Researcher: The target is ureidoglycolate lyase from Gammaproteobacteria: MEGENGAVGLSIFHNLLPTLMPFKIEMLERHPLGSQSFVPLARQKILIVVALPLDQQHPHEQQISAFISNGQQSIIYHQGVWHHPLITLEANSDFLVIDRIGEGQNCDIYMLSQPVLVVEPCV

The starting nanobody, numbered sequentially along its chain, is: EVQLVESGGGQVETGGSLRLSCQASGSILVFYRVAWFRQRPGKEREFVATIKSPNNNKTYGSSVKGRFTISRDNAKSTVYLQMNSLKPEDTAVYYCYALENSYQSWGQGTQVTVSS

In silico complex, binder last:
Amino acid sequence: MEGENGAVGLSIFHNLLPTLMPFKIEMLERHPLGSQSFVPLARQKILIVVALPLDQQHPHEQQISAFISNGQQSIIYHQGVWHHPLITLEANSDFLVIDRIGEGQNCDIYMLSQPVLVVEPCV
Amino acid sequence: EVQLVESGGGQVETGGSLRLSCQASGSILVFYRVAWFRQRPGKEREFVATIKSPNNNKTYGSSVKGRFTISRDNAKSTVYLQMNSLKPEDTAVYYCYALENSYQSWGQGTQVTVSS
């Protein structure tokens, strides 16, 4: 968490339904005013989708990567990293969220020009 | 299945107000992110406002900041867009978008027309 006027917030994110593969993503977001961390509370796995920047305002739509956590790791999105909102693979998933609370424009949304299909890895 | 139903559109004079509603139905009643987009005549769809769970963080497009307010009533599974000080350039079809995990949905749109 870096130079911003906000405060550190702690919250619980609960996700009721599991994700079924394959699925399409249609958007990415970023938080320009602070980092965001997700800590699994019961070893739940996370699907992580990130994109490299194309420029200061846009993600590179051809440089999107997807990863699955092992359920024992927390993740941190650094300030301004383009990512998909939290995707959980298991029903009734709970995560501790650590991020910025405060005034200001802390969410940029970019609608992809073409949806990107996320498929289950062979492993 | 989750469905989104927008309402509250219509005609209003310049300087007037309207309140749009986006009501969700189905098994996902509180979404991580709900957003309003609009498509003005001859233009691409553009971002208007968003609210996210759990902290109700809100972000507005620059053309509407200070005039529009997004809010949420979880008991009614509804997100609102209060539109004040309306201008003719606010004339558009307004769409609700909701995202939770891998589930996302678009409403059908509601027309807002602001007359001079």
């Amino acid at each position: 968490m870096e130079g911003e006027n906000g405060a550190v917030g702690l919250s619980i994110f609960h996700n009721l339904l599991p994700t079924l593969m394959p699925f399409k993503i249609e958007m990415l977001e970023r938080h320009p005013l602070g980092s965001q961390s997700f800590v699994p509370l019961a070893r739940q796995k996370i699907l992580i989708v990130v994109a490299l920047p194309l420029d200061q305002q846009h993600p590179h739509e051809q440089q999107i990567s997807a990863f699955i956590s092992n359920g024992q790791q927390s993740i941190i999105y650094h300030q301004g990293v383009w990512h998909h909102p939290l995707i959980t693979l298991e029903a009734n998933s709970d995560f501790l969220v650590i991020d910025r609370i405060g005034e200001g424009q802390n969410c940029d949304i970019y609608m992809l020009s073409q949806p990107v299909l996320v498929v289950e890895p062979c492993v | 299945e989750v469905q989104l139903v927008e309402s509250g559109g219509g005609q209003v004079e310049t300087g007037g107000s309207l309140r749009l509603s986006c009501q969700a139905s189905g098994s996902i009643l509180v979404f991580y992110r709900v957003a309003w987009f609009r498509q003005r005549p001859g233009k691409e769809r553009e971002f208007v406002a968003t609210i996210k769970s759990p902290n109700n963080n809100k972000t507005y497009g620059s053309s509407v900041k200070g005039r529009f307010t997004i809010s949420r009533d979880n008991a009614k599974s509804t997100v609102y867009l209060q539109m004040n000080s309306l201008k003719p350039e606010d004339t558009a079809v307004y769409y609700c978008y909701a995202l939770e995990n891998s589930y996302q949905s678009w409403g059908q749109g509601t027309q807002v027309t602001v007359s001079s």

Modeller: Every structure and binding outcome here comes from computation rather than experiment.

Researcher: What does N101T do in the binder's CDR3?

Modeller: It is predicted to diminish binding. N101 hydrogen-bonds to the target's N15, T19 and T88 and to the backbone of L17 and T88. Threonine is probably too short to span that network, though the model cannot place this design reliably. The starting sequence remains the baseline.

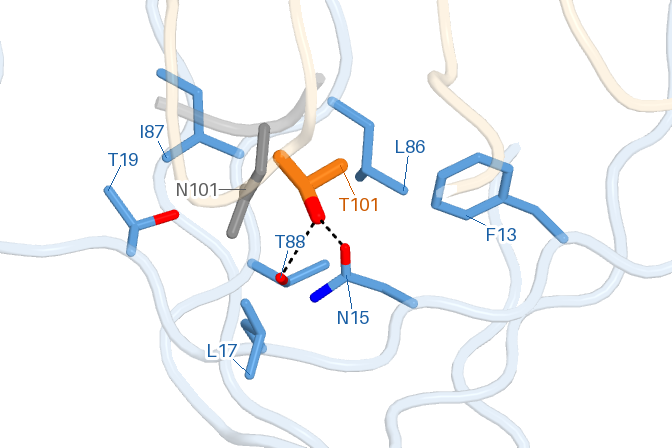
N101T is shown near target N15, T19 and T88, with the old side chain gray, the new one orange and target residues blue. In every panel, a dashed line is a polar contact in that particular model; some don't hold up in repeat predictions, and the text doesn't count them.

Researcher: What about Q104Y, also in CDR3?

Modeller: Predicted affinity is higher, and this becomes the baseline. Glutamine touches the target's E26 and bonds to the K24 backbone. Tyrosine lies against I25, E26, M27 and H84, hydrogen-bonding to H84 and the E26 backbone. A broad ring with a polar tip seems to suit this mixed surface.

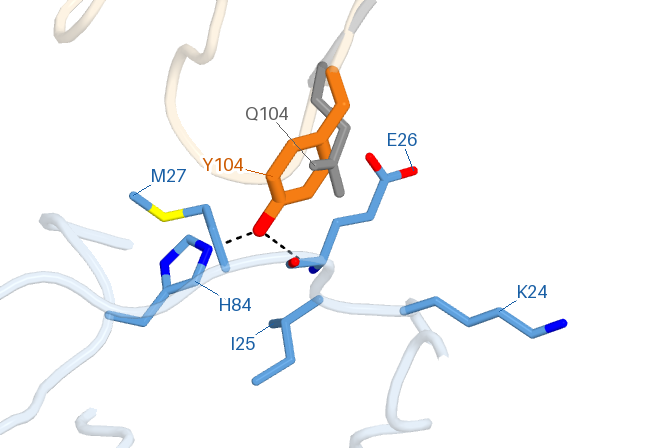
Q104Y appears with target I25, E26, M27 and H84.

Researcher: And tyrosine at the earlier position, N101Y?

Modeller: Predicted affinity is far lower. Asparagine's bonds to target N15, T19, L17 and T88 suggest a snug polar site that a ring would crowd, but the placement of this design is too uncertain to confirm that.

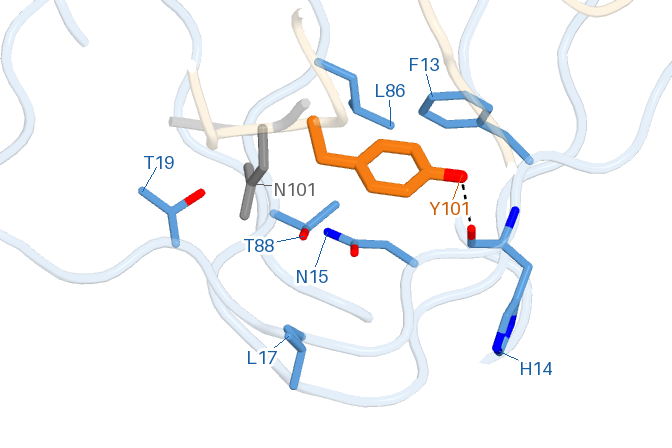
N101Y is drawn beside target N15, L17, T19 and T88.

Researcher: How does Y103N fare in the same loop?

Modeller: It is predicted to diminish binding. Tyrosine covers the target's L17 and P18 and bonds to the P18 backbone. Asparagine makes no lasting contact, and binder S102 stops nestling against target T19. This nonpolar patch probably needs a larger side chain.

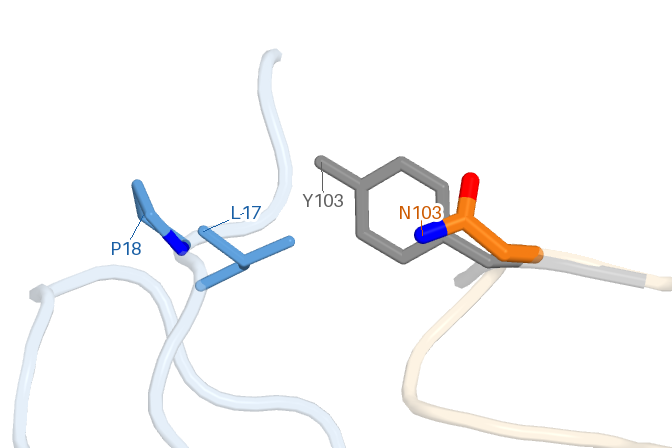
Y103N is shown with target L17 and P18.

Researcher: What happens with Y97S, at the start of CDR3?

Modeller: Predicted affinity drops. Tyrosine rests against the target's M111, while serine finds no regular partner. The nanobody also docks differently, so the loss may go beyond that contact.

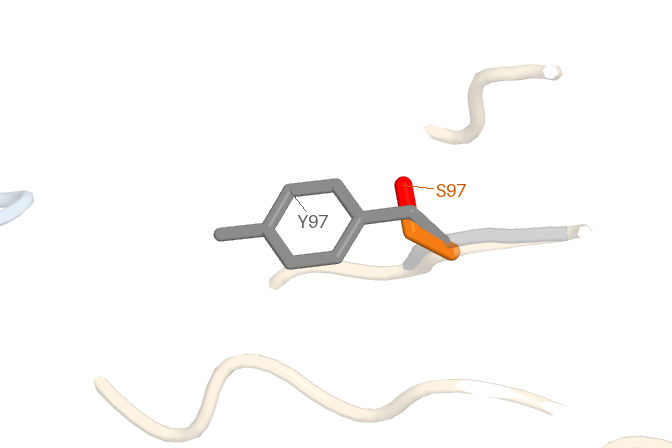
Y97S is shown with the old binder overlaid on the new pose and no target residue near enough to draw.

Researcher: And E100D, shortening a CDR3 acid?

Modeller: That is predicted to diminish binding. Glutamate only grazes the target's F13, H14 and N15, and aspartate loses even that. Nearby binder residues gain contacts, but L99 leaves target M27 and H84, and F47 leaves I109. These indirect shifts may explain the cost.

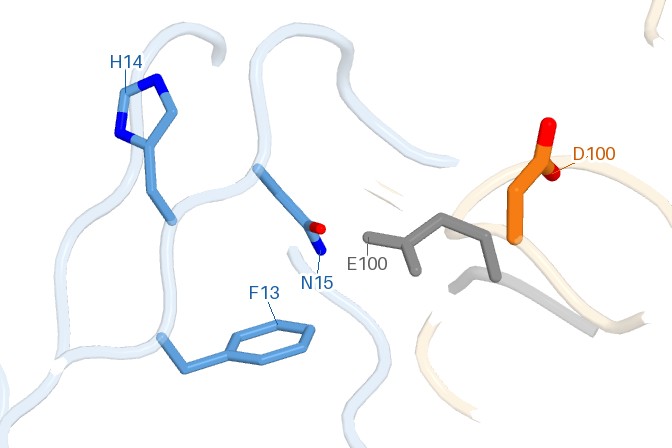
E100D appears beside target F13, H14 and N15.

Researcher: What about V30N+Y32I in CDR1, together with Y104S?

Modeller: Predicted affinity is lower for V30N+Y32I+Y104S. N30 picks up the target's L16, while I32 keeps F13 and P85 but loses tyrosine's bond to E29. S104 only hydrogen-bonds to E26, abandoning I25, M27 and H84. Losing that ring is a plausible cause, though the three effects cannot be separated.

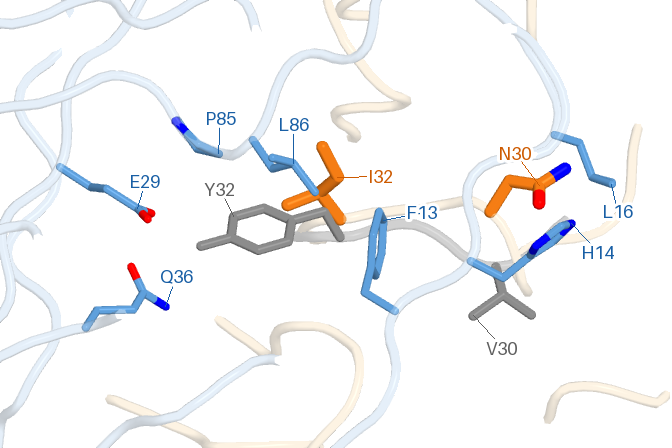
Y32I and V30N are shown near target F13, L16, E29 and P85.

Researcher: Does S102Q in CDR3 change anything?

Modeller: It is predicted to diminish binding. Glutamine keeps serine's contacts with target T19 and F23, adding I87 and a bond to the L86 backbone. However, binder Y32 loses its bond to E29, L99 leaves M27, and N101 sits less closely against N15. The extra length may displace its neighbours.

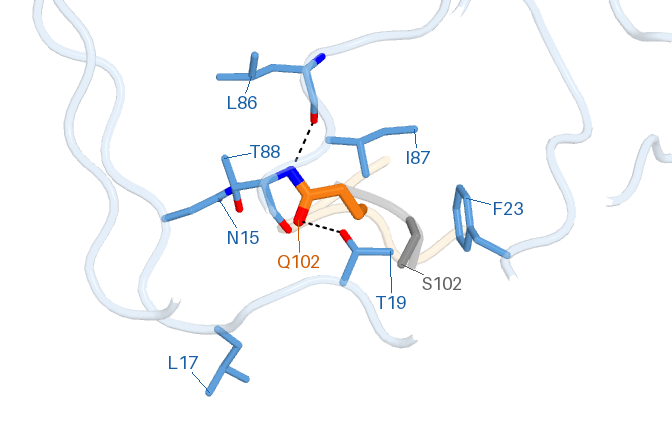
S102Q is drawn with target T19, F23, L86 and I87.

Researcher: How about Y32I+R33M+E100Q, across CDR1 and CDR3?

Modeller: The combination is predicted to boost binding and becomes the baseline. I32 lies against the target's F13, P85 and L86, M33 against M27 and I109, and Q100 against L17. Target E29 loses its bonds to Y32 and R33 but forms a salt bridge with binder K52. Better nonpolar fit with E29 still paired could explain the gain, though no single substitution can take the credit.

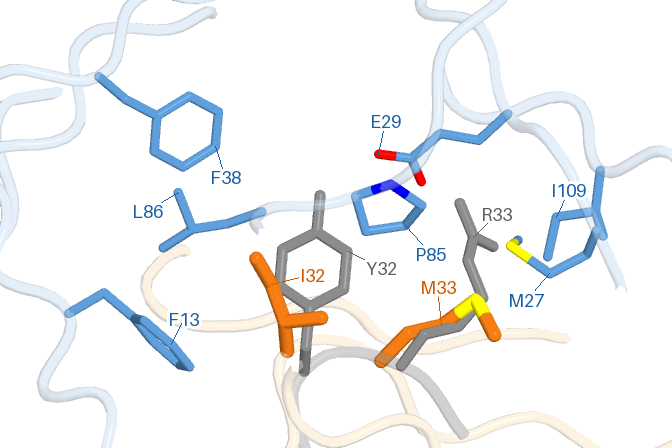
Y32I and R33M appear with target F13, M27, E29, P85, L86 and I109.

Researcher: What does S53R in CDR2 do alongside Y104L?

Modeller: Predicted affinity falls with S53R+Y104L. Arginine touches the target's F13, as serine does. Leucine keeps only E26, giving up I25, M27, H84 and both of tyrosine's hydrogen bonds. I suspect position 104, but arginine may contribute.

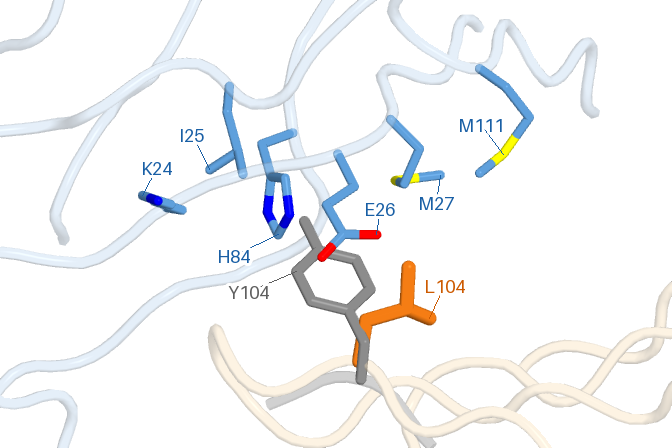
Y104L is shown beside target I25, E26, M27 and H84.

Researcher: And P54Y in CDR2?

Modeller: It is predicted to boost binding, so it joins the baseline. Proline already meets the target's S11, I12, F13 and V97. Tyrosine keeps all but I12, and adds a hydrogen bond to Q36 and a backbone bond to S11. Proline has neither a hydroxyl nor a backbone NH, so the gain plausibly comes from adding polar bonds while preserving nonpolar cover.

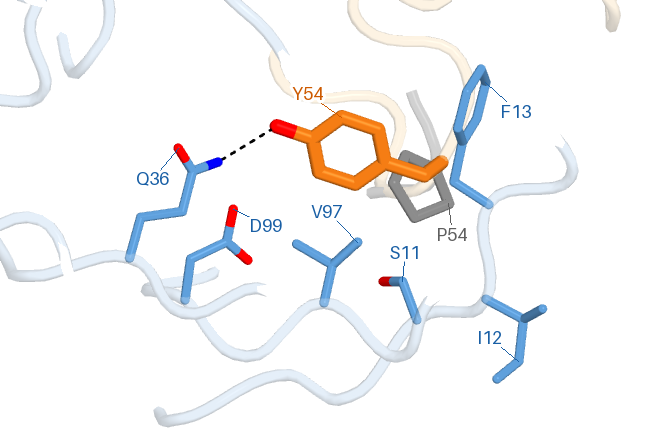
P54Y appears with target S11, F13, Q36 and V97.

Researcher: What about T59R, further along CDR2?

Modeller: Predicted affinity is lower. Both residues touch the target's Q105 and C107, but arginine trades threonine's bond to the C107 backbone for a salt bridge with D108. A flexible charge pair may be worth less than that short-range bond.

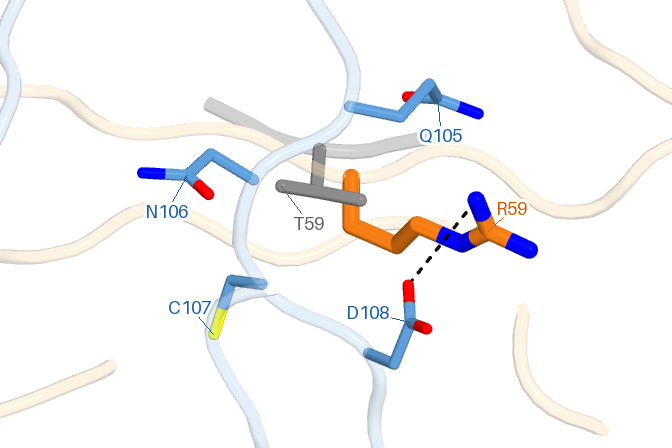
T59R is drawn near target Q105, C107 and D108.

Researcher: How does N55G fare in that loop?

Modeller: It is predicted to diminish binding. Asparagine bonds to the target's D99 and leans on I101, whereas glycine merely brushes S11. Binder N57 takes over D99, but Y54 loses its hold on S11, perhaps because glycine loosens the loop.

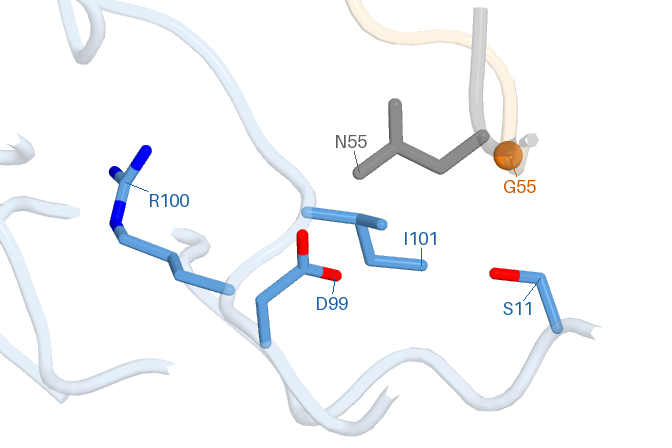
N55G is shown with target S11, D99 and I101.

Researcher: What comes of Y97H+Y104W in CDR3?

Modeller: Predicted affinity is much lower. Position 97 swaps contact with the target's M27 for a bond to E26. Y104, which in this baseline touches I25 and E26, gives way to a tryptophan that meets E26 and M27 and bonds to H84. These contacts do not explain so large a drop, and neither substitution is isolated.

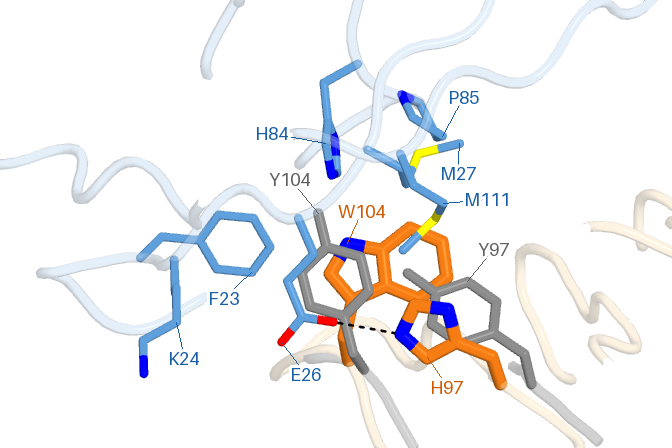
Y104W and Y97H appear near target E26, M27 and H84.

Researcher: And M33R, restoring the original CDR1 arginine?

Modeller: That is predicted to diminish binding sharply. Arginine regains its salt bridge with target E29, but methionine's contact with I109 goes, and binder I32 comes away from F13, P85 and L86. With isoleucine next door and K52 already serving E29 in the baseline, arginine seems to pull CDR1 out of position.

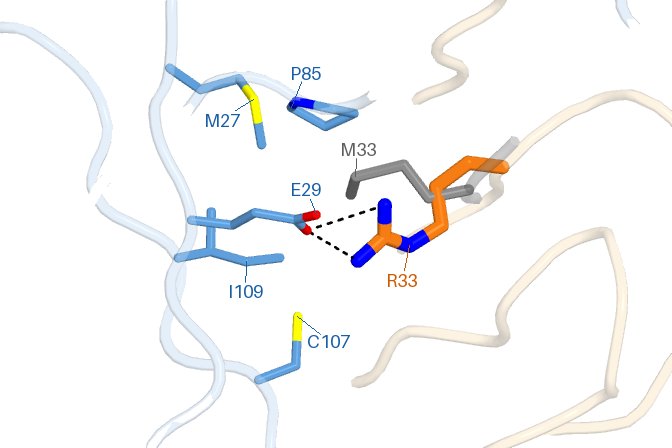
M33R is drawn with target E29, P85 and I109.

Researcher: What about K52P+Y97D, in CDR2 and CDR3?

Modeller: Predicted affinity falls steeply. The salt bridge from K52 to target E29 disappears, as does Y97's contact with M27, and neither replacement engages the target. Proline may also distort CDR2, since binder Y54 leaves F13. Either substitution could be responsible.

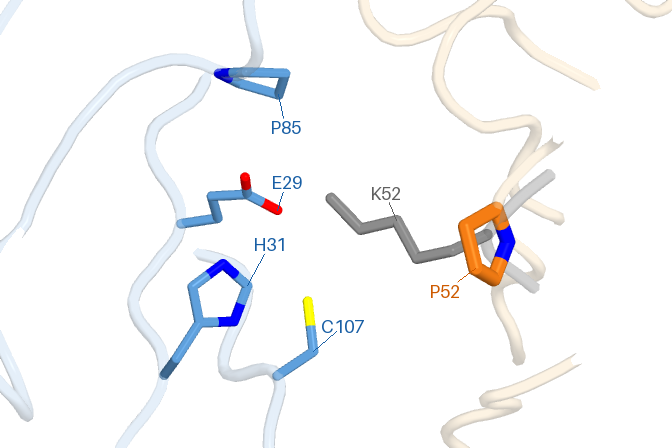
K52P is shown near target E29, H31, P85 and C107.

Researcher: And T59V+N101E, in those same loops?

Modeller: The pair is predicted to diminish binding greatly. Valine keeps target Q105 and C107 but has no hydroxyl for the C107 backbone bond. Glutamate bonds to N15, T19 and T88 yet loses the L17 backbone. Enclosing a charge there could be costly, although the two effects are entangled.

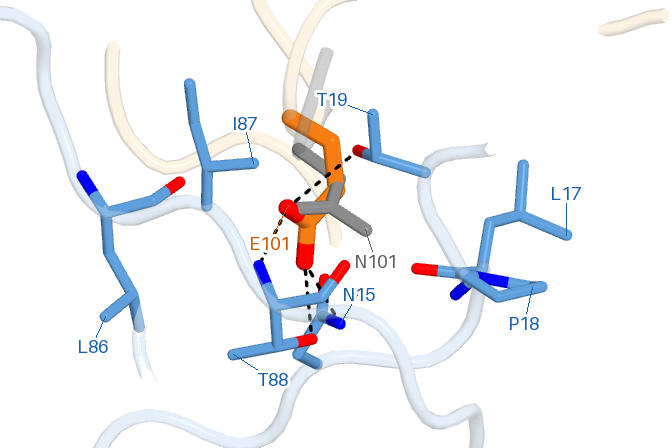
N101E appears with target N15, L17, T19 and T88.

Researcher: What does T50L do at the base of CDR2?

Modeller: Predicted affinity is essentially unchanged, and the baseline keeps threonine. Leucine retains target C107 and adds I109, but binder M33 loses I109 and Y54 loses its backbone bond to S11. Gains and losses appear to cancel.

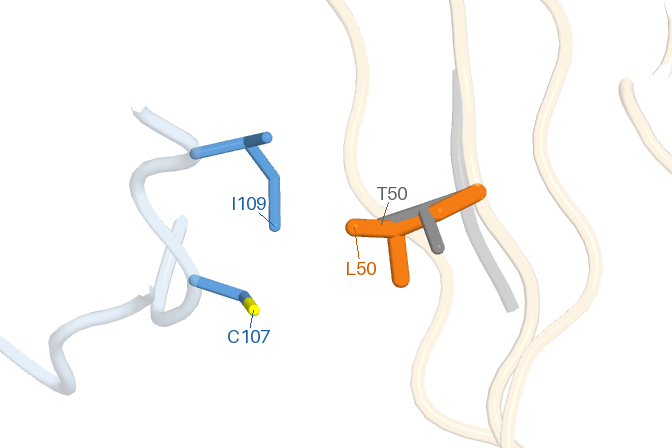
T50L is drawn beside target C107 and I109.

Researcher: How about V30N+F31L in CDR1?

Modeller: Predicted affinity is higher, making this the baseline. N30 keeps valine's contact with target L16 and adds a bond to the H14 backbone, while leucine, like phenylalanine, only skims F13. Binder L99 and S102 also gain M27 and I87, respectively. The new bond may help, but F31L could matter indirectly.

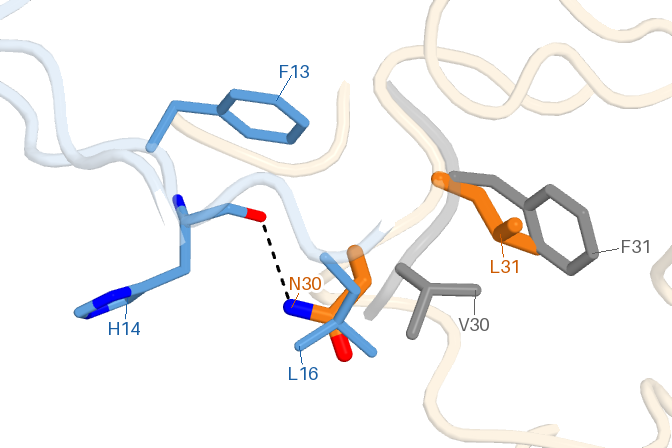
V30N and F31L are shown with target F13, H14 and L16.

Researcher: Which design comes out best overall?

Modeller: That one, carrying V30N+F31L+Y32I+R33M+P54Y+E100Q+Q104Y. Its predicted affinity is far higher than the starting nanobody's, and its interface is modelled with confidence. Its sequence is: EVQLVESGGGQVETGGSLRLSCQASGSILNLIMVAWFRQRPGKEREFVATIKSYNNNKTYGSSVKGRFTISRDNAKSTVYLQMNSLKPEDTAVYYCYALQNSYYSWGQGTQVTVSS

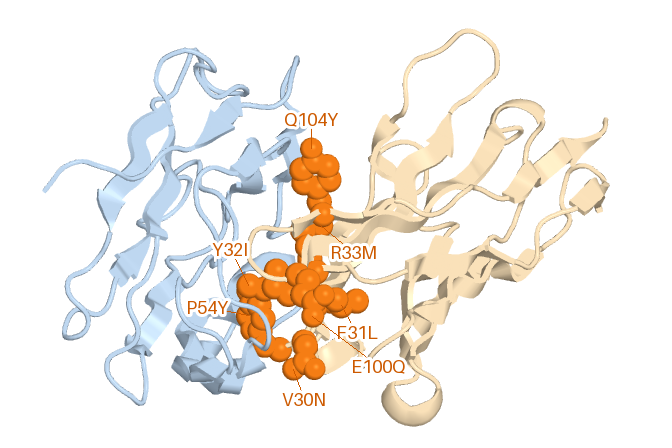
The final complex shows the target pale blue, the binder pale orange and side chains that differ from the start as orange spheres.

Researcher: So what does this target want from a binder?

Modeller: In CDR3, the predictions favor compact, neutral polar residues, N101 and S102, against the target's N15, T19 and T88. Around them they favor tyrosines: Y103 over L17 and P18, and Y97 and Y104 along the I25 to M27 stretch.

In CDR1, they favor nonpolar I32 and M33 against target F13, P85, L86 and I109, with N30 reaching the H14 backbone, though these gains come in combinations. In CDR2, they favor K52 opposite target E29, Y54 between S11 and Q36, N55 at D99, and T59 at the C107 backbone.

They disfavor shrinking those tyrosines, replacing N101, lengthening S102, shortening 100 to aspartate, and putting glycine at 55. Arginine at 59, or at 33 beside I32, lowers predicted affinity despite forming a salt bridge. Here a new contact seems to pay only when it outweighs the contacts it displaces.